# Mutating a minibinder against a Microbulbifer metallohydrolase

How can a small protein cover a surface that mixes greasy side chains, exposed backbone and charged arginines? Burying nonpolar groups is favorable, but polar groups that lose their water need new partners. A site on a D-Ala-D-Ala carboxypeptidase family metallohydrolase from Microbulbifer posed this problem for a 77-residue minibinder. All structures and binding outcomes here came from computation, not experiment.

Target sequence: MIENPYFSNDELKCSCCGENKFNDNTLRRLIAVREQVGPMVISSGFRCEAYNTAKGYTQTHATGQAVDVRIAGGDALRVVGMAIRAGFTGVGVSQKGDWAGRFIHLDDLTADQAPRPAMWSY

Starting binder: MEKVEIIFDNDEAFEFLDKMIEIMMKYLNIDDFREKVLEQVTQLLKDEMDIELFKNAKQFIEIFMDMVDDEFEHEKE

Predicted structure:
């Protein structure tokens, strides 16, 4: 992945297999959001196909174009707003239930890869 | 336990959400956040009259307002 002062390989690698196939352009968009919003906790970056299948997830994170940010409330709203402006095209909103488990999903899939732009609530 | 999936399948709805988020961010630290946001949304609709775009965005506007209101509840001390 490209060298940057904000995000490490450990933050973005698959927790199942340890591979990090995070996309460089997606990382540039995430850096742009980070510079506007401030520090953010990455709960998931690249996820391999086997892990997604085992958990019943879609393969979006296996493209390396998706990231989940552990965040809630007004800070989460700021992330959504800055992400749209940075060129993210998929926004998943998980802001119900226990505060500690709340997150925002961001991806930059193109219309050729999935129906985009899109926003959804878990 | 309810999962809500709202998929915007056009660029105009996504751009409208950006305008709504900008309005909400203006009032994040205001006691009457929900009232102020709804006043601005009502004015925007009078000016643009895009009812179909609003219908597509409405659930997310409510979700975003709820998540800000939840923060006030969570931070009570």
């Amino acid at each position: 992945m490209i060298e940057n002062p904000y995000f490490s390989n450990d933050e973005l690698k698959c927790s199942c297999c340890g591979e990090n196939k995070f996309n460089d352009n997606t990382l540039r968009r995430l850096i742009a959001v980070r510079e506007q919003v401030g520090p953010m906790v990455i709960s998931s970056g690249f996820r391999c196909e086997a892990y997604n299948t085992a958990k019943g997830y879609t393969q979006t994170h296996a493209t390396g174009q998706a990231v989940d940010v552990r965040i809630a409330g007004g800070d989460a709203l700021r992330v959504v707003g800055m992400a749209i402006r940075a060129g993210f095209t998929g926004v998943g909103v998980s802001q119900k239930g226990d505060w500690a488990g709340r997150f925002i999903h961001l991806d930059d899939l193109t219309a050729d890869q999935a129906p985009r732009p899109a926003m959804w609530s878990y | 336990m309810e999962k809500v999936e709202i998929i915007f399948d056009n660029d105009e709805a996504f751009e409208f959400l950006d305008k709504m988020i900008e309005i909400m961010m203006k009032y994040l630290n205001i006691d009457d956040f929900r009232e102020k946001v709804l006043e601005q949304v009502t004015q925007l609709l009078k000016d643009e009259m895009d009812i179909e775009l609003f219908k597509n965005a409405k659930q997310f506007i409510e979700i975003f307002m709820d998540m800000v209101d939840d923060e006030f509840e969570h931070e009570k001390e």

Mutations were always in the binder, and target residues are labelled as such. Each variant was built on and compared with the running best, initially the starting binder.

## F8K, F14L and M25A

The first variant changed F to K at position 8, F to L at 14 and M to A at 25. F8 had touched target M119, F14 target I84, T89, P117 and M119, and M25 target R78.

By the model, binding became far less likely. No reliable pose emerged, perhaps because so much nonpolar surface was removed at once.

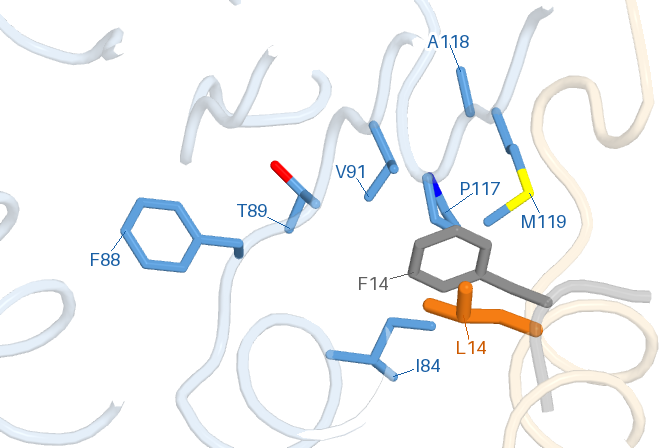
F14L near target I84, T89, P117 and M119, with the old side chain gray, the new one orange and target residues blue. The close-ups each come from a single predicted structure, whose polar contacts are dashed; the text goes by what most predictions agree on, which may be fewer bonds.

## V4T, D11E and L28V

Next came V to T at position 4, D to E at 11 and L to V at 28. V4 had made a backbone hydrogen bond with target S121, while D11 and L28 had touched target P117 and G74, respectively.

The predicted chance of binding held steady, and the running best stayed. T4 kept the hydrogen bond, while E11 and V28 lost their contacts, suggesting these were peripheral.

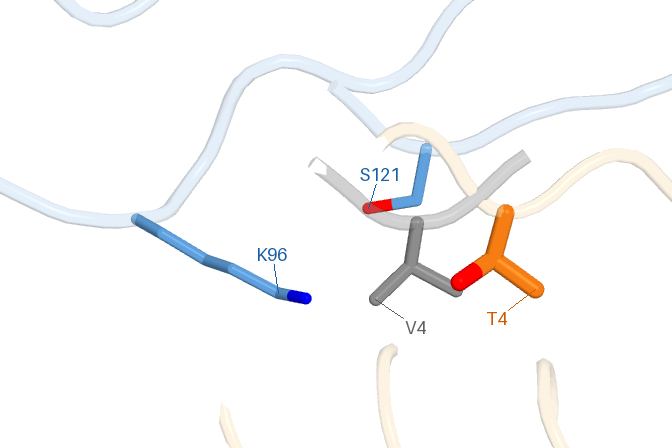
V4T beside target K96 and S121.

## F64I

This mutation was F to I at position 64, in helix 3, where the ring had rested on target L77, V93 and M119.

The model judged the variant much less likely to bind and could not place it confidently. Isoleucine is also hydrophobic, so the ring's size and flat shape probably mattered.

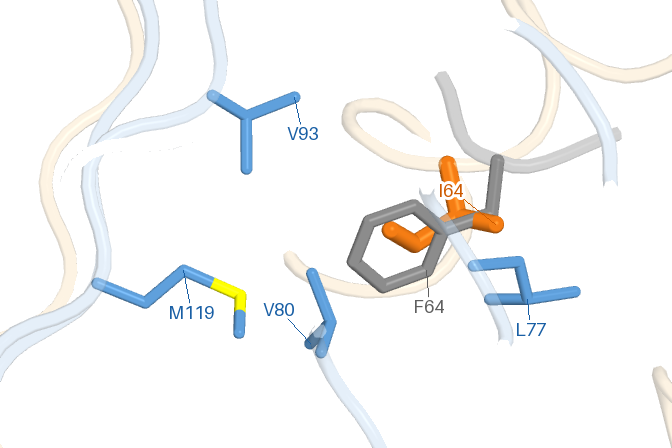
F64I among target L77, V80, V93 and M119.

## I21A

Helix 1 received I to A at position 21. I21 had lain against target L77, V80 and G81.

Binding was far less likely in the model, with no dependable pose. Glycine leaves room on a helix surface, and alanine was probably too small to fill it.

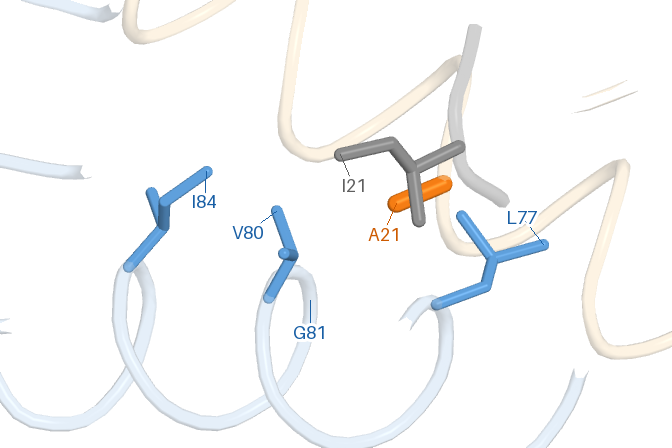
I21A facing target L77, V80, G81 and I84.

## F8L, Y27F and F60M

This variant combined F to L at position 8, Y to F at 27 and F to M at 60. F8 had touched target M119, F60 target M119 and W120, and Y27 nothing consistently.

It was more likely to bind, by the model, and became the running best. M60 additionally reached target V93, L8 grazed target P117, and F27 stayed off the interface. Flexible methionine may have fitted the strands better, though no mutation was isolated.

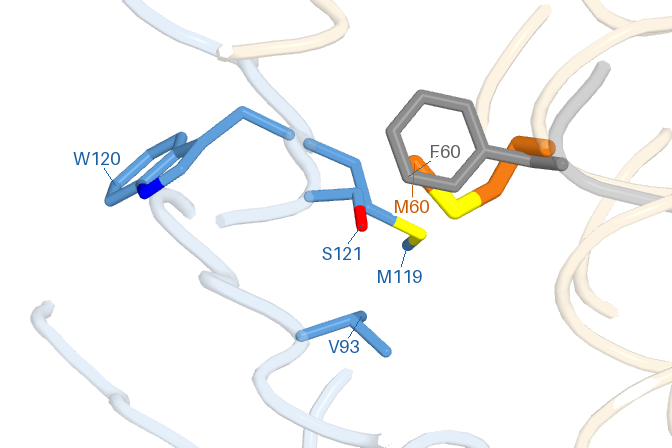
F60M against target V93, M119, W120 and S121.

## I7L, E22G and H74R

The mutations were I to L at position 7, E to G at 22 and H to R at 74. I7 had no stable contact, E22 had formed a salt bridge with target R85, and H74 had leaned on target W99.

The model again rated binding more likely, and all three were carried forward. L7 made a backbone hydrogen bond with target M119, and R74 stayed on target W99. Better backbone pairing may have outweighed the lost salt bridge.

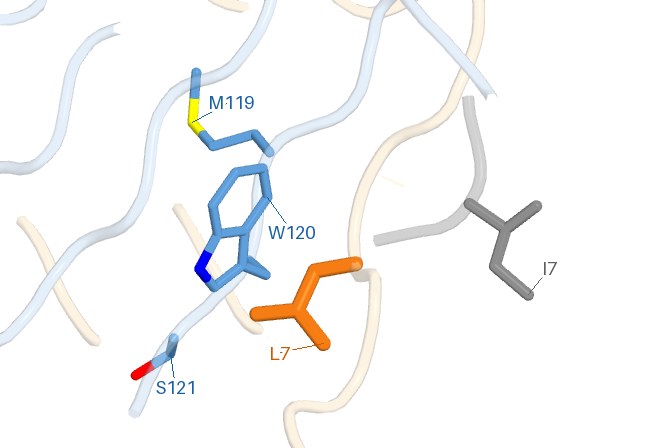
I7L near target M119, W120 and S121, with the old binder overlaid on the new pose.

## E2N, D11V and D70W

Here the changes were E to N at position 2, D to V at 11 and D to W at 70. E2 had touched target Y57, D11 had brushed target P117, and D70 had paired with target R102.

Binding became less likely, by the model. N2 lost contact, V11 met target P117, and W70 lay on target W99 and R102. The added packing perhaps could not replace the salt bridge.

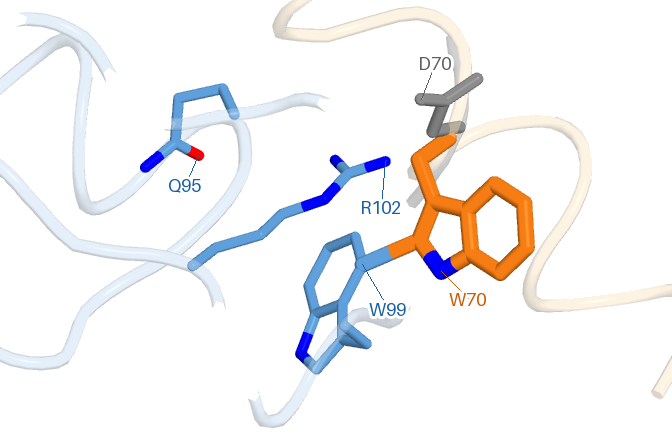
D70W beside target Q95, W99 and R102.

## V4S, E5K and L17H

This variant carried V to S at position 4, E to K at 5 and L to H at 17. V4 had packed against target W120 and Y122, E5 had skimmed that strand, and L17 had touched target M119.

The model found it far less likely to bind. S4 and K5 made only glancing contacts. H17 still met target M119, but L7 and L8 lost their backbone hydrogen bonds there, suggesting that the loop had loosened.

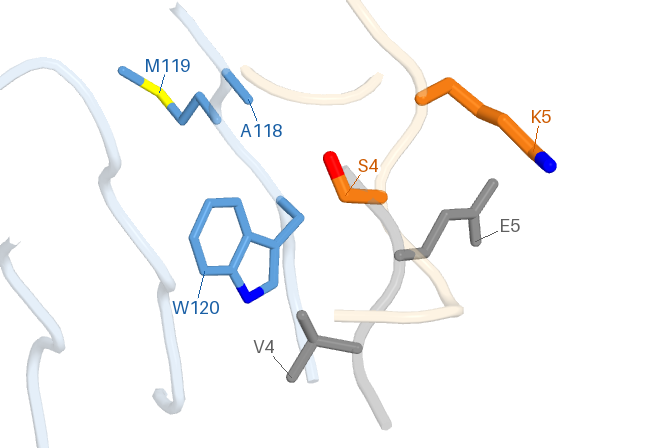
E5K and V4S near target A118, M119 and W120, with the old binder overlaid on the new pose.

## E2Q, D70N and E71T

These mutations were E to Q at position 2, D to N at 70 and E to T at 71. E2 had touched target Y57, and D70 target R102. E71 had contacted target G73 and W99 and hydrogen-bonded to the backbone of target G74.

The predicted likelihood of binding fell steeply. Q2 grazed target Y122, N70 touched target W99 without a salt bridge, and T71 kept the hydrogen bond but left that tryptophan. Losing negative charge near target R102 plausibly contributed.

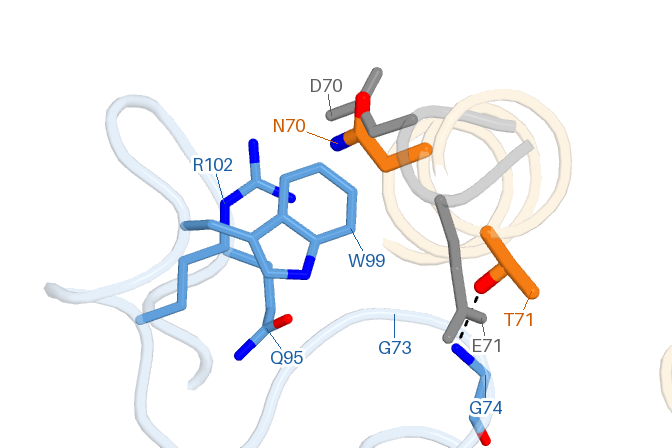
E71T and D70N near target G73, G74, W99 and R102.

## M25D, M67D and V68Q

The next set was M to D at positions 25 and 67, with V to Q at 68. M25 had touched target R78, M67 target A76, L77 and Q95, and V68, faintly, target G74 and L77.

Binding was much less likely by the model, which found no trustworthy pose. Burying carboxylates near target L77 was probably costly.

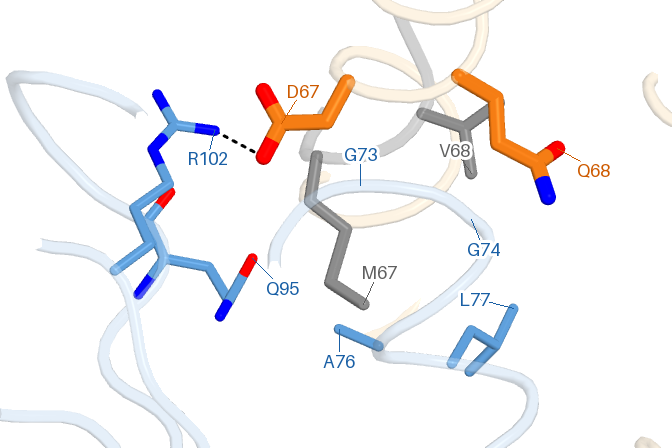
M67D and V68Q near target G74, A76, L77 and Q95.

## L17V

This mutation was L to V at position 17, where leucine had rested on target M119.

The model made the variant more likely to bind, and it became the running best. V17 touched the same methionine, so the contacts did not explain the gain.

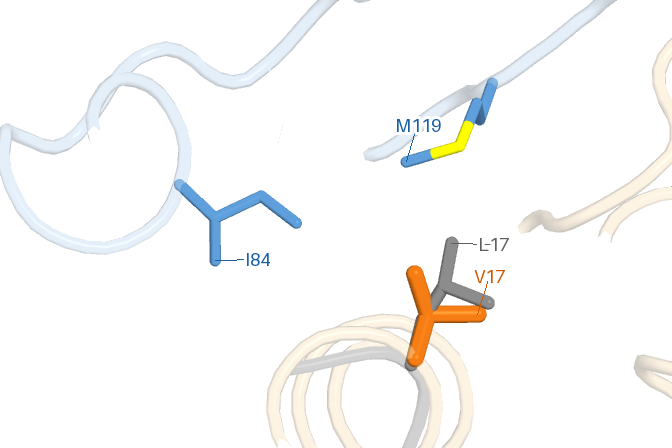
L17V beside target I84 and M119.

## E5I, D9G and M25V

This variant changed E to I at position 5, D to G at 9 and M to V at 25. E5 had brushed target W120 and S121, D9 had grazed target P117, and M25 had covered target L77 and R78.

It was less likely to bind in the model. I5 met target W120, G9 formed a backbone hydrogen bond with target P117, and V25 kept both partners. However, V4 lost its aromatic contacts and L8 its hydrogen bond, so loop rearrangement may have been responsible.

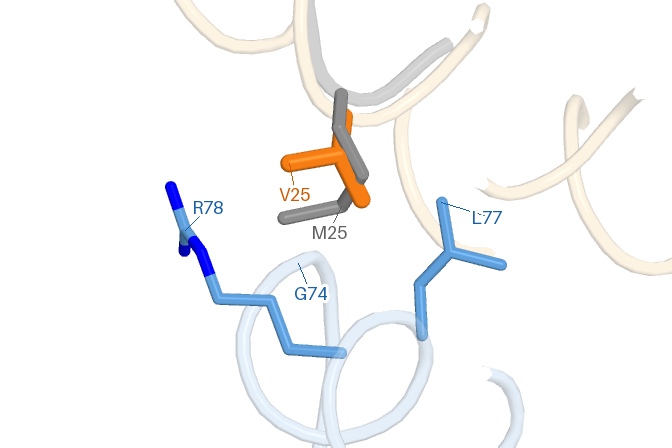
M25V near target G74, L77 and R78.

## M24L, M25V and M65L

Three methionines changed: M to L at positions 24 and 65, and M to V at 25. M24 had touched target L77, M25 target L77 and R78, and M65 nothing steadily.

By the model, binding was far less likely. The new residues kept the same partners, but M60, I63 and E71 each lost contact with a target residue. Branched side chains may have altered how the helices sat together.

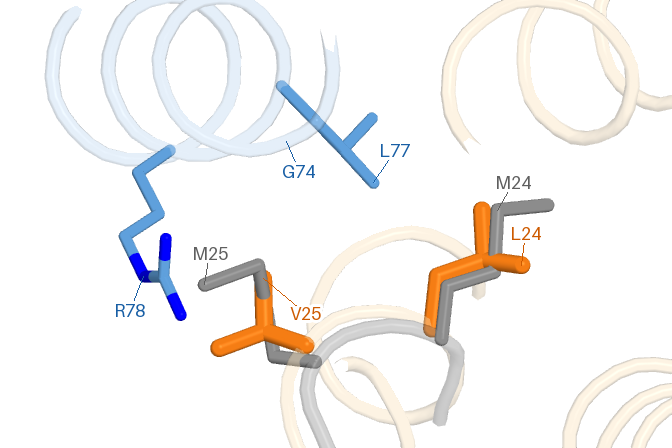
M25V and M24L near target G74, L77 and R78.

## I21A, M24L and M25V

Here I to A at position 21 joined M to L at 24 and M to V at 25. All three original residues had touched target L77.

The modelled chance of binding dropped sharply. L24 kept that contact, but A21 only grazed target G81, and V25 target R78 and M82. As with I21A alone, underpacking was a likely cause.

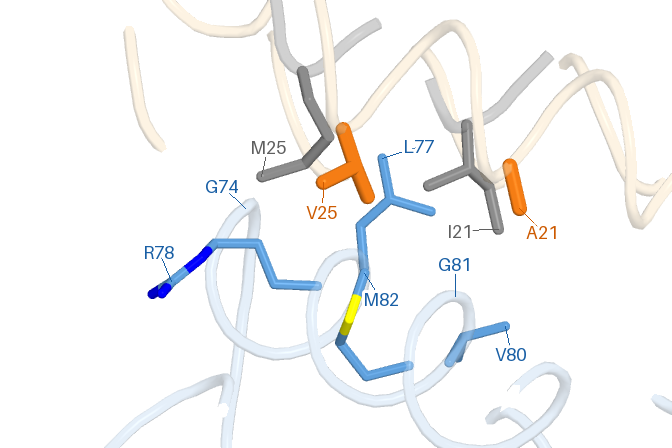
M25V and I21A near target L77, R78, G81 and M82.

## V4M

This mutation was V to M at position 4, which had lain against target W120 and Y122.

Binding was about as likely as before, by the model, so valine stayed. M4 touched the same rings, suggesting that either nonpolar side chain served.

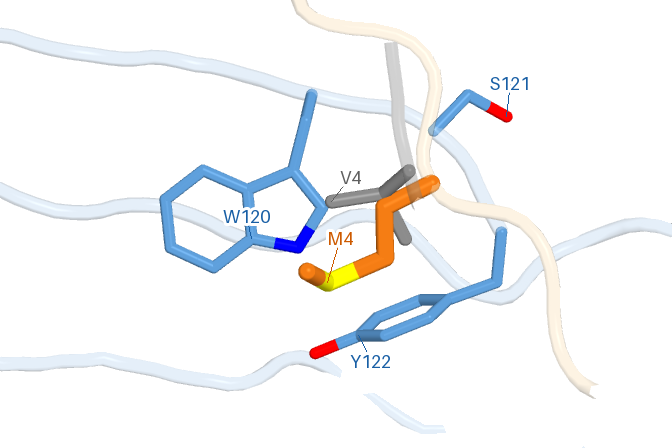
V4M beside target W120, S121 and Y122.

## I63Q, D70I and E71F

Helix 3 received I to Q at position 63, D to I at 70 and E to F at 71. I63 had touched target K96, D70 had paired with target R102, and E71 had hydrogen-bonded to target G74.

The model considered binding far less likely. The pose shifted: Q63 lost contact, I70 made only light ones, and F71 settled among target A76, L77, V80 and V93. The two acidic residues may have held the helix in register.

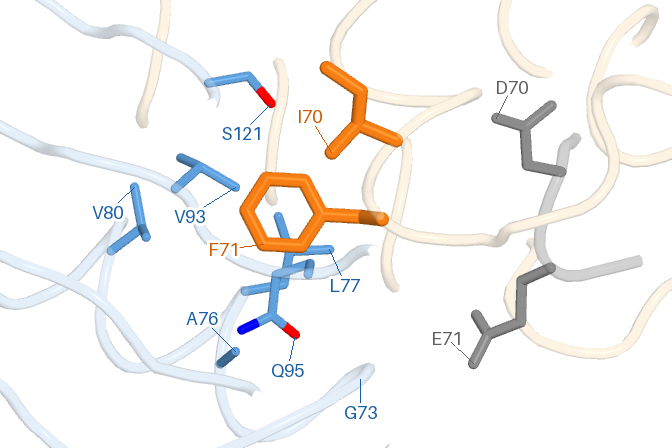
E71F and D70I near target L77, V80 and V93, with the old binder overlaid on the new pose.

## E5W, M60Y and E71L

This variant combined E to W at position 5, M to Y at 60 and E to L at 71. E5 had skimmed target W120 and S121, M60 had touched target V93, M119 and W120, and E71 had met target G73, G74 and W99.

It was much less likely to bind, by the model, and gave no convincing pose. Crowding by the new rings or the loss of E71's hydrogen bond could have contributed.

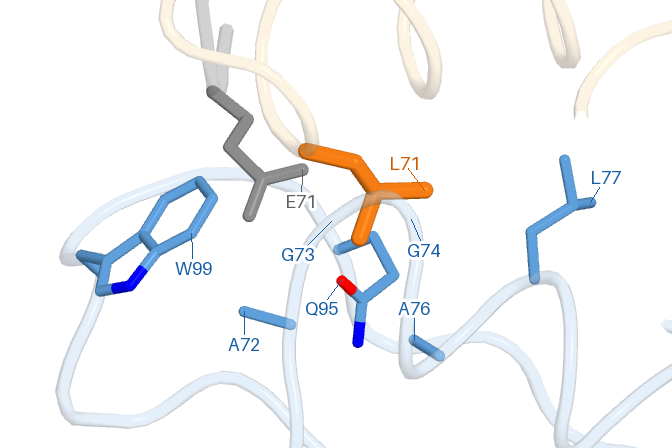
E71L near target G73, G74 and W99, with the variant overlaid on the earlier pose.

## The final design

The overall best carried I7L, F8L, L17V, E22G, Y27F, F60M and H74R. With a confidently predicted interface, it was far more likely to bind than the start, by the model.

Final binder: MEKVEILLDNDEAFEFVDKMIGIMMKFLNIDDFREKVLEQVTQLLKDEMDIELFKNAKQMIEIFMDMVDDEFEREKE

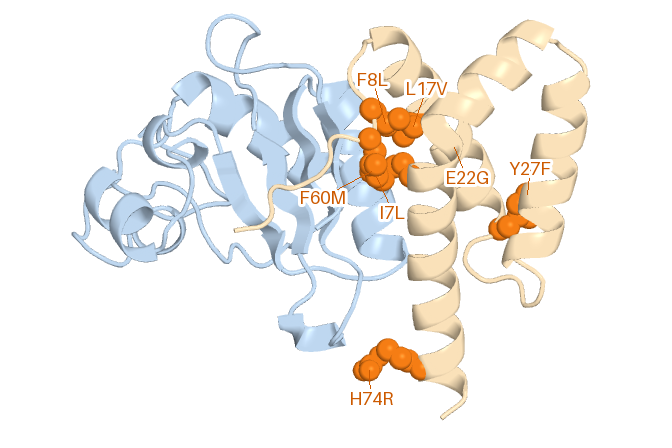
The final complex, with the target pale blue, the binder pale orange and the mutated side chains as orange spheres.

## What this target wants

The predictions favored a nonpolar core around target L77 and M119. Single mutations supported a large aliphatic residue at binder position 21, an aromatic ring at 64 and a compact valine at 17. Grouped mutations suggested keeping F14 and methionines at 24, 25, 60 and 67.

At the edges, the favored design had a nonpolar residue at position 4, backbone hydrogen bonds from L7 and L8 to target M119, and acidic side chains at 18, 70 and 71 facing target R85, R102 and the G74 backbone, respectively. The predictions argued against shrinking I21 or F64, putting charge into the core, and trading D70 or E71 for extra hydrophobic surface.